# Side-chain requirements of a minibinder against a bacterial C-methyltransferase domain

A histidine on a short helical stretch marks this site on a bacterial C-methyltransferase domain-containing protein, and three residues of the starting 93-residue minibinder converge on it. All structures and outcomes here are computed, so they reflect predictions rather than measured affinities.

Target sequence: MEEREQQGKRVVLWGGGSKAVSFLTRIEGSDSIEQVVDINPHKQGAFMPGTGQMVIAPADLRAAPPDTVIVANPVYEVEIGATLGSLGLSPELLCLDG

Starting binder: SSVYERFKASSPELVKKYGPIVVEMVEFLGKRSLKVLEETEGETLLKRMKELSKVFDEFEKKFKKLKEDPEKKLAVEAMKNVFNGVIDEYLDI

The predicted pose of the binder on its target:
């Protein structure tokens, strides 16, 4: 996390649930993450509690393609990769629960 | 229900003032979302969330008039937030 931010890479977090809240609250360097992706339309346009990142839709990534997407739950990594591919994107994928 | 208890913990004064309305909202969301989760077992997260979002759309329509009162509007929005939290935990996202 910290190394990628120091290199000026654009990093977004995929999944705006409790795993994301914990990560953004506890992990040094995560405050440079400005956007969180969530597929739930009823979360999009809102802001993460406590840390304030904007919650965006997957399609919004096309306007500012990320270098790295952090996946909150690795169970969904393949599906998230497929969705990114359908948007014409191929960022590095990193999973939180490794 | 765990949704009701989470709402009560975060918004106790709204439960005091609007208890029956809070119960109605919990029952509406709980019953419909449980059905969706059962019917979409084994589907992609994208598919499951698309179906769940329709439950939220129906919820918004059902309780639209409550939003004319600013305090009841707060209860509707708080319920959506609590319910999203429950769904996040259930789907482990």
């Amino acid at each position: 996390m910290e190394e990628r931010e120091q290199q000026g890479k654009r990093v977004v977090l995929w999944g705006g649930g409790s795993k994301a809240v914990s990560f953004l609250t506890r992990i040094e360097g995560s405050d440079s993450i400005e956007q969180v992706v969530d597929i739930n339309p009823h979360k999009q346009g809102a802001f993460m509690p406590g840390t304030g990142q904007m919650v965006i839709a997957p399609a919004d990534l096309r306007a500012a393609p990320p270098d790295t997407v952090i996946v909150a739950n690795p169970v969904y990594e393949v599906e998230i990769g497929a969705t990114l591919g359908s948007l014409g994107l191929s960022p590095e994928l990193l999973c939180l629960d490794g | 229900s765990s949704v009701y208890e989470r709402f009560k913990a975060s918004s106790p004064e709204l439960v005091k003032k609007y208890g029956p309305i809070v119960v109605e909202m919990v029952e509406f969301l709980g019953k419909r979302s449980l059905k969706v989760l059962e019917e979409t077992e084994g589907e992609t997260l994208l598919k499951r969330m698309k179906e769940l979002s329709k439950v939220f759309d129906e919820f918004e329509k059902k309780f639209k008039k409550l939003k004319e009162d600013p305090e009841k509007k707060l209860a509707v929005e708080a319920m959506k937030n609590v319910f999203n939290g429950v769904i996040d935990e259930y789907l482990d996202i």

Each candidate carries one mutation and is compared with the incumbent, the best design so far.

## Helix 4 and its target partners

The first candidate changes binder leucine 91 to threonine, in helix 4, where the backbone hydrogen-bonds to target Tyr76. Predicted affinity stays level, and the incumbent remains. Thr91 keeps that bond, suggesting that a smaller branched side chain suffices. Elsewhere, binder Ile93 gains packing on target Gly15, binder Asp88 nears the like-charged target Asp38, and binder Asp57 loses its hydrogen bond to target His42.

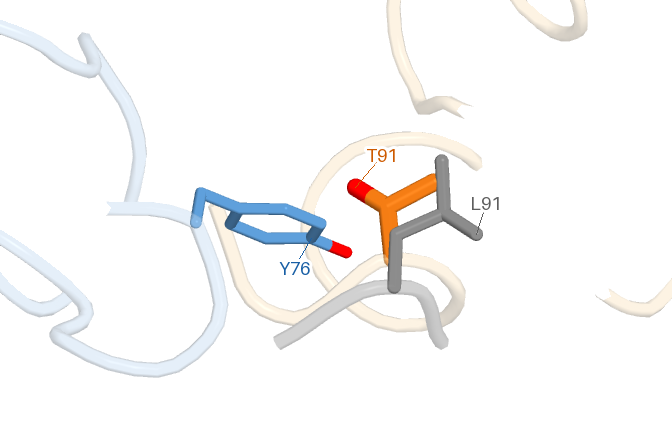
Leucine 91 to threonine beside target Tyr76, with the old side chain gray, the new one orange and the target blue. Each close-up shows one of several predicted models, with close polar atoms joined by dashes; the text follows the consensus of the predictions, so the two can differ.

Binder Asp88 rests against target Gly17 and forms a salt bridge with target Lys43. With aspartate 88 changed to tryptophan, modelled affinity is far lower than the incumbent's. No reliable pose emerges. Losing the charge probably matters, and the bulky ring may also fit poorly against the target's glycine-rich loop.

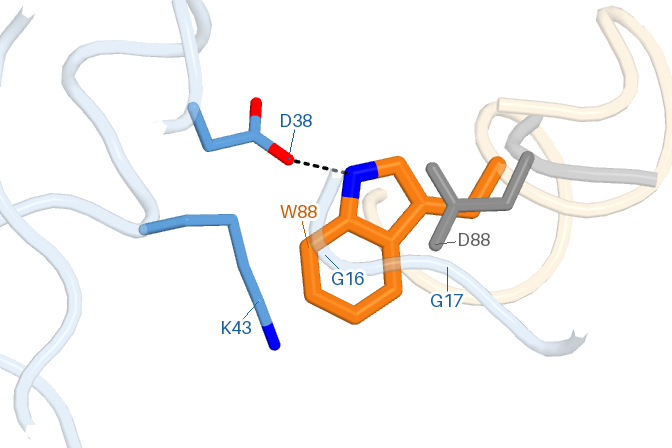
Aspartate 88 to tryptophan, with target Gly16, Gly17, Asp38 and Lys43.

The binder next undergoes mutation of leucine 91 to alanine, at the backbone contact with target Tyr76. Severe impairment of predicted binding follows, and the binder cannot be placed with confidence. Since alanine retains the backbone groups, a lone methyl may be too small to support this end of the helix.

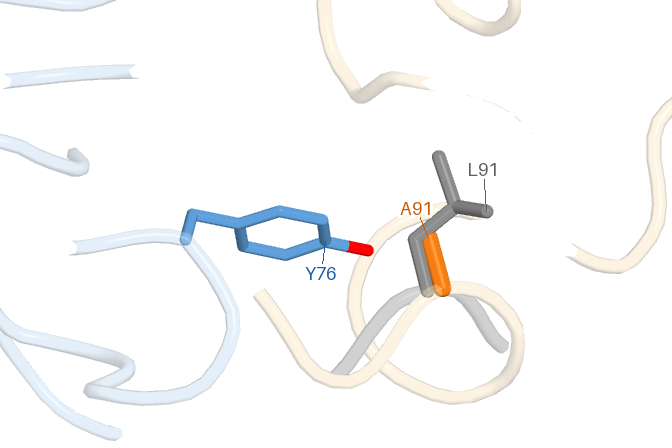
Leucine 91 to alanine, with target Tyr76.

## Both flanks of target His42, and the Tyr76 contact

In binder helix 3, Ser53 lies against target Pro41 and makes a backbone hydrogen bond with target His42. For the serine 53 to asparagine candidate, predicted affinity falls. Asn53 keeps only the proline contact, while binder Asp57 loses its bond to target His42 and binder Asn84 leaves target Lys43. The larger amide plausibly disturbs the fit around the histidine.

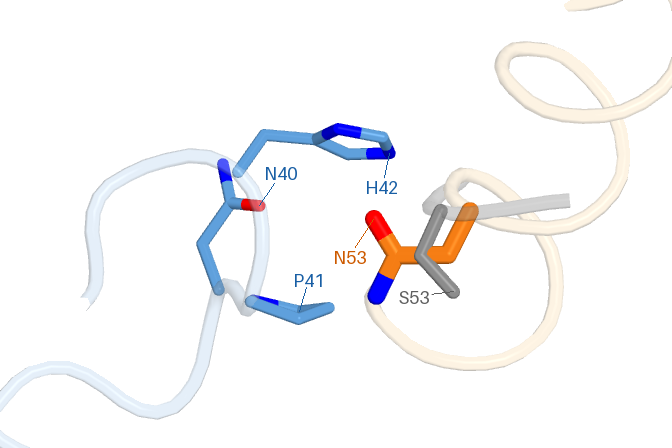
Serine 53 to asparagine, with target Asn40, Pro41 and His42.

Binder Asn84, in helix 4, hydrogen-bonds to target Asn40 and leans on target Lys43. Changing asparagine 84 to glutamine gives similar computed affinity, and the incumbent stands. Gln84 only grazes target Asn40, His42 and Lys43, so the original contacts appear dispensable.

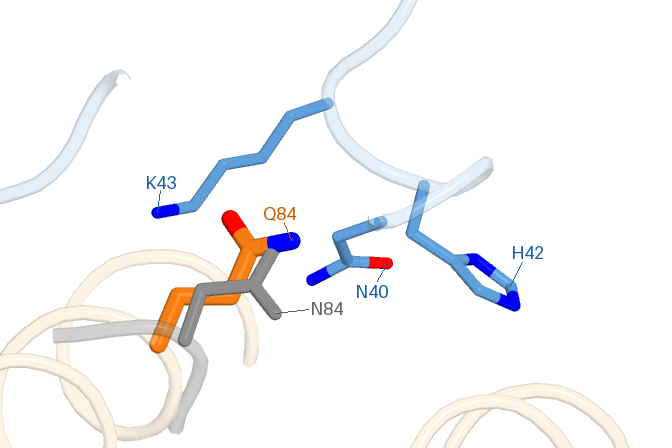
Asparagine 84 to glutamine, with target Asn40, His42 and Lys43.

Another candidate changes binder leucine 91 to glutamine, again at the backbone bond to target Tyr76. Modelled binding is greatly impaired, with no dependable pose. Together with threonine and alanine, this suggests a need for a branched, at least partly nonpolar side chain, although the contacts do not show why.

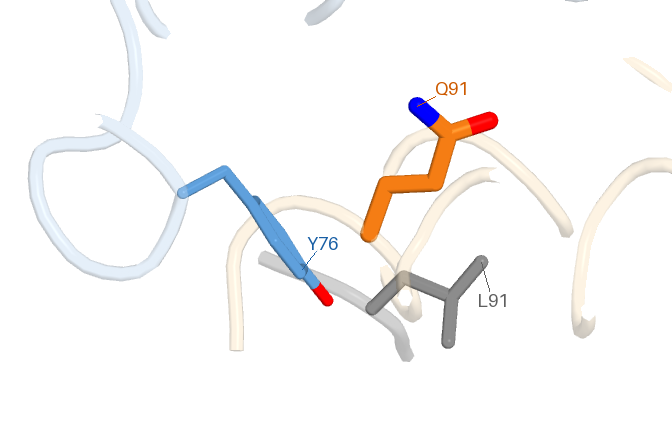
Leucine 91 to glutamine, with target Tyr76.

## Helix 3 and the scaffold behind the interface

Binder Phe56 sits against target His42. For the phenylalanine 56 to methionine candidate, predicted affinity rises, and it becomes the incumbent. Met56 keeps the histidine contact, binder Ile93 shifts from target Tyr76 to target Gly15, and binder Asp88 approaches target Asp38. The flexible side chain may let the binder settle differently, but similar shifts accompany Thr91 without benefit.

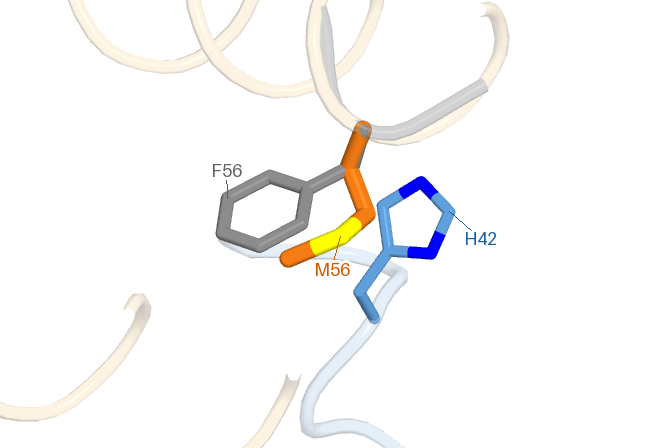
Phenylalanine 56 to methionine, with target His42.

Binder Ser11, in helix 1, has no persistent contact with the target. With serine 11 changed to alanine, expected affinity is higher, and the mutation joins Met56 in the incumbent. Ala11 makes no lasting contact either, so the interface does not explain the gain. Alanine's strong helix preference may stabilize the fold.

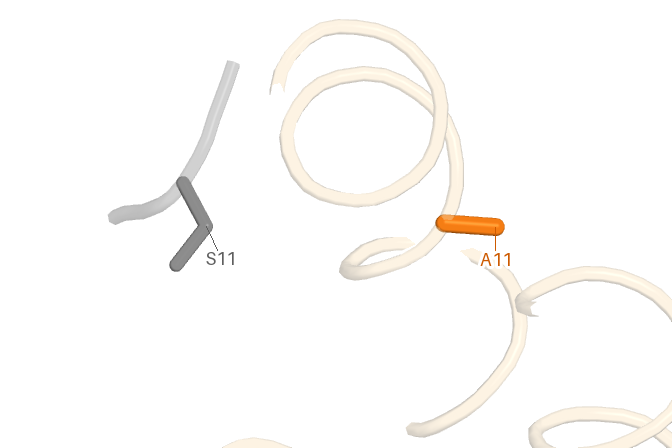
Serine 11 to alanine, with the old binder laid onto the new pose and no target residue near enough to draw.

The next mutation takes binder serine 53 to valine, where serine touches target Pro41 and bonds through the backbone with target His42. There is no net effect on predicted binding, and serine stays. Val53 lacks the hydrogen bond but nestles against both residues. Given the asparagine result, keeping some contact with the histidine may matter more than its type.

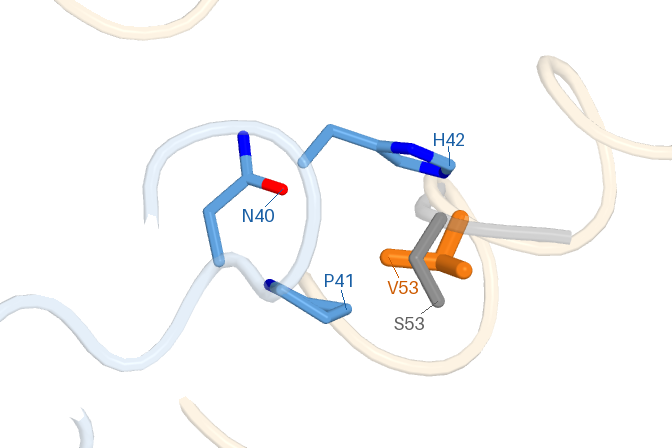
Serine 53 to valine, with target Asn40, Pro41 and His42.

Near the start of helix 3, binder Leu46 contacts target Ile39 and makes a backbone hydrogen bond to target Glu79. For the leucine 46 to threonine candidate, computed affinity holds level, and leucine is retained. Thr46 keeps the backbone bond and trades the nonpolar contact for another hydrogen bond to the glutamate, apparently an even exchange.

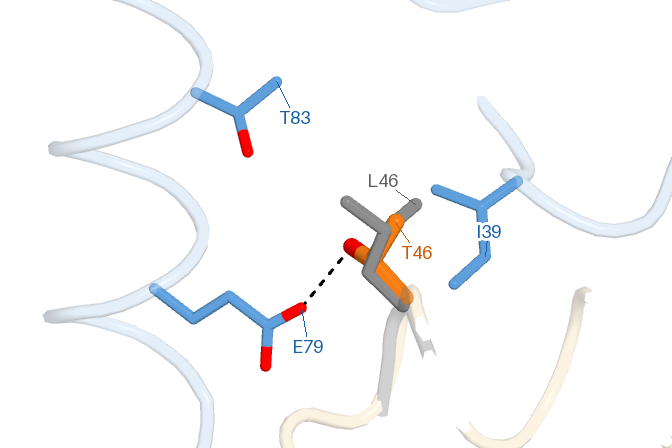
Leucine 46 to threonine, with target Ile39, Glu79 and Thr83.

Binder Met56 lies against target His42. With methionine 56 changed to lysine, predicted affinity is far lower, and the complex has no trustworthy arrangement. A position that accommodates two nonpolar residues probably cannot tolerate a positive charge beside the histidine.

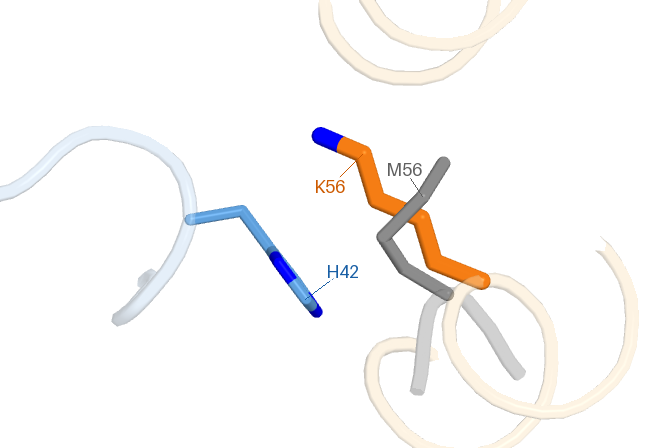
Methionine 56 to lysine, with target His42.

In the loop before helix 3, binder Thr44 rests on target Glu79. Changing threonine 44 to serine leaves modelled binding essentially unaltered, and the incumbent is kept. Ser44 merely brushes the glutamate, implying that the threonine methyl contributes little.

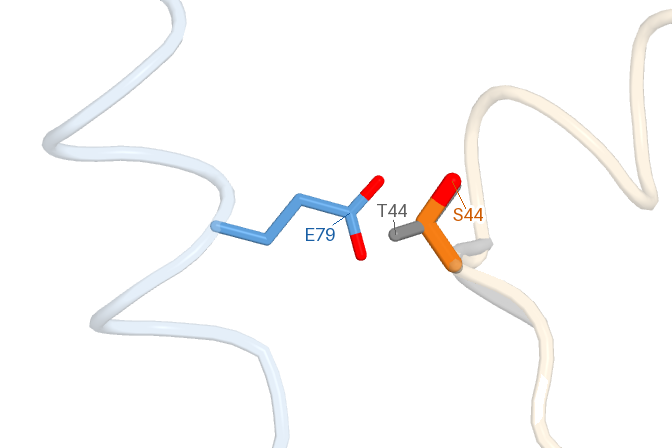
Threonine 44 to serine, with target Glu79.

## The contacts around target Lys43

Binder Asn84 bonds to target Asn40 and touches target Lys43. For the asparagine 84 to glycine candidate, predicted affinity falls sharply. Gly84 scarcely reaches the lysine, and binder Ile93 loses contact with target Gly15. Because glutamine gives up firm contacts here without penalty, the likelier cause is that glycine loosens helix 4.

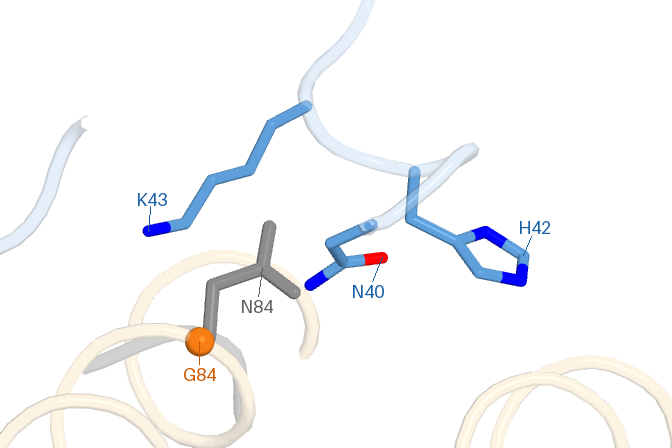
Asparagine 84 to glycine, with target Asn40, His42 and Lys43.

Binder Asp88 pairs with target Lys43, rests on target Gly17 and now lies near target Asp38. With aspartate 88 changed to glutamine, computed affinity is much lower. Gln88 keeps the glycine contact and hydrogen-bonds to the lysine, while binder Ile93 leaves target Gly15. Both replacements tried here remove the charge, suggesting that the salt bridge outweighs any repulsion from the nearby aspartate.

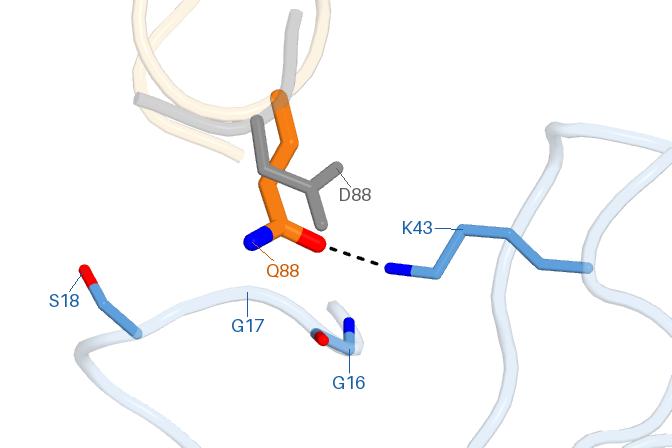
Aspartate 88 to glutamine, with target Gly16, Gly17, Ser18 and Lys43.

## The histidine patch and the binder's C-terminus

Mutation of binder methionine 56 to phenylalanine restores the starting residue against target His42, now with Ala11 present. Predicted binding is enhanced, and this candidate becomes the incumbent. Phe56 maintains the histidine contact, and binder Ile93 adds packing on target Gly17. The contacts do not clearly explain why opposite swaps both help; the preference may depend on binder position 11 or reflect variation between predictions.

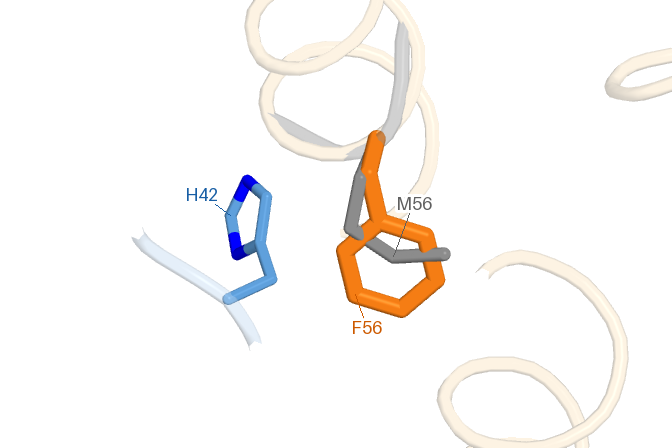
Methionine 56 to phenylalanine, with target His42.

Binder Asp92, in the terminal loop, forms a salt bridge with target Lys19 and both backbone and side-chain hydrogen bonds with target Asn73. For the aspartate 92 to glutamate candidate, expected affinity stays level, and aspartate remains. Glu92 retains only the backbone bond, so the other interactions seem to add little, perhaps because water competes for them.

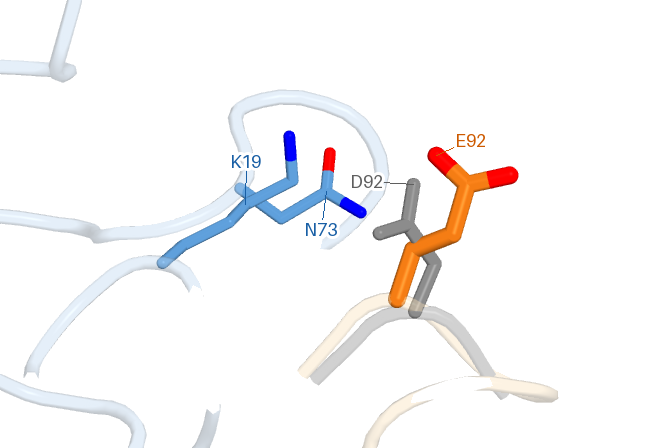
Aspartate 92 to glutamate, with target Lys19 and Asn73.

Binder Asp57, in helix 3, hydrogen-bonds to target His42. With aspartate 57 changed to serine, predicted affinity is lower, and the mutation is dropped. Ser57 hardly meets the histidine, probably because it is too short to replace the carboxylate as a bonding partner.

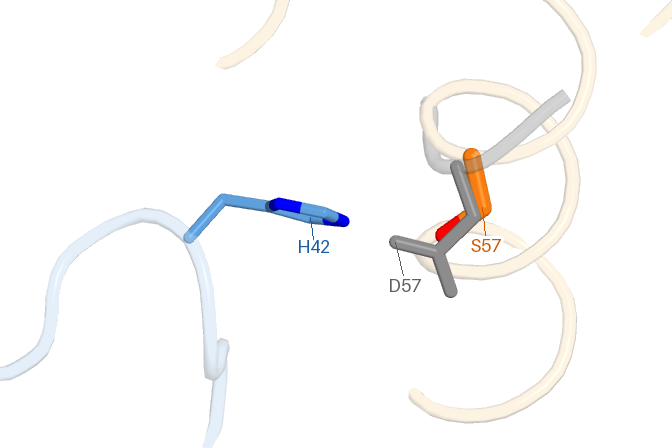
Aspartate 57 to serine, with target His42.

## The whole interface

The best design overall is: SSVYERFKASAPELVKKYGPIVVEMVEFLGKRSLKVLEETEGETLLKRMKELSKVFDEFEKKFKKLKEDPEKKLAVEAMKNVFNGVIDEYLDI

Its interface is confidently modelled, and its predicted binding is far better than that of the starting binder. Because position 56 reverts, the only net mutation is serine 11 to alanine, which presumably acts indirectly.

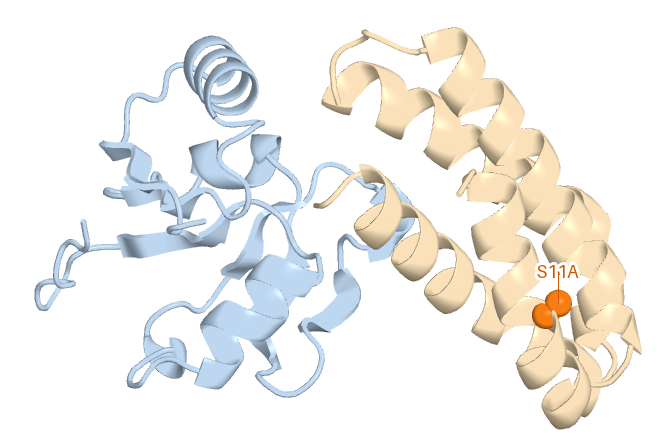
The final complex, with the target pale blue, the binder pale orange and the changed side chain, binder Ala11, as orange spheres.

The predictions favor a binder that surrounds target His42 with a compact serine or valine at position 53, a nonpolar phenylalanine or methionine at 56, and a hydrogen-bonding aspartate at 57. In helix 4, they favor aspartate at 88 opposite target Lys43, leucine or threonine at 91 by target Tyr76, and an amide side chain at 84. Away from the interface, alanine is preferred to serine at 11.

Binder Leu45 and Met49 cover target Ile39 but remain untested, while positions 44, 46 and 92 each tolerate the one substitution tried. The predictions argue against asparagine at 53, lysine at 56, serine at 57, glycine at 84, loss of the negative charge at 88, and alanine or glutamine at 91.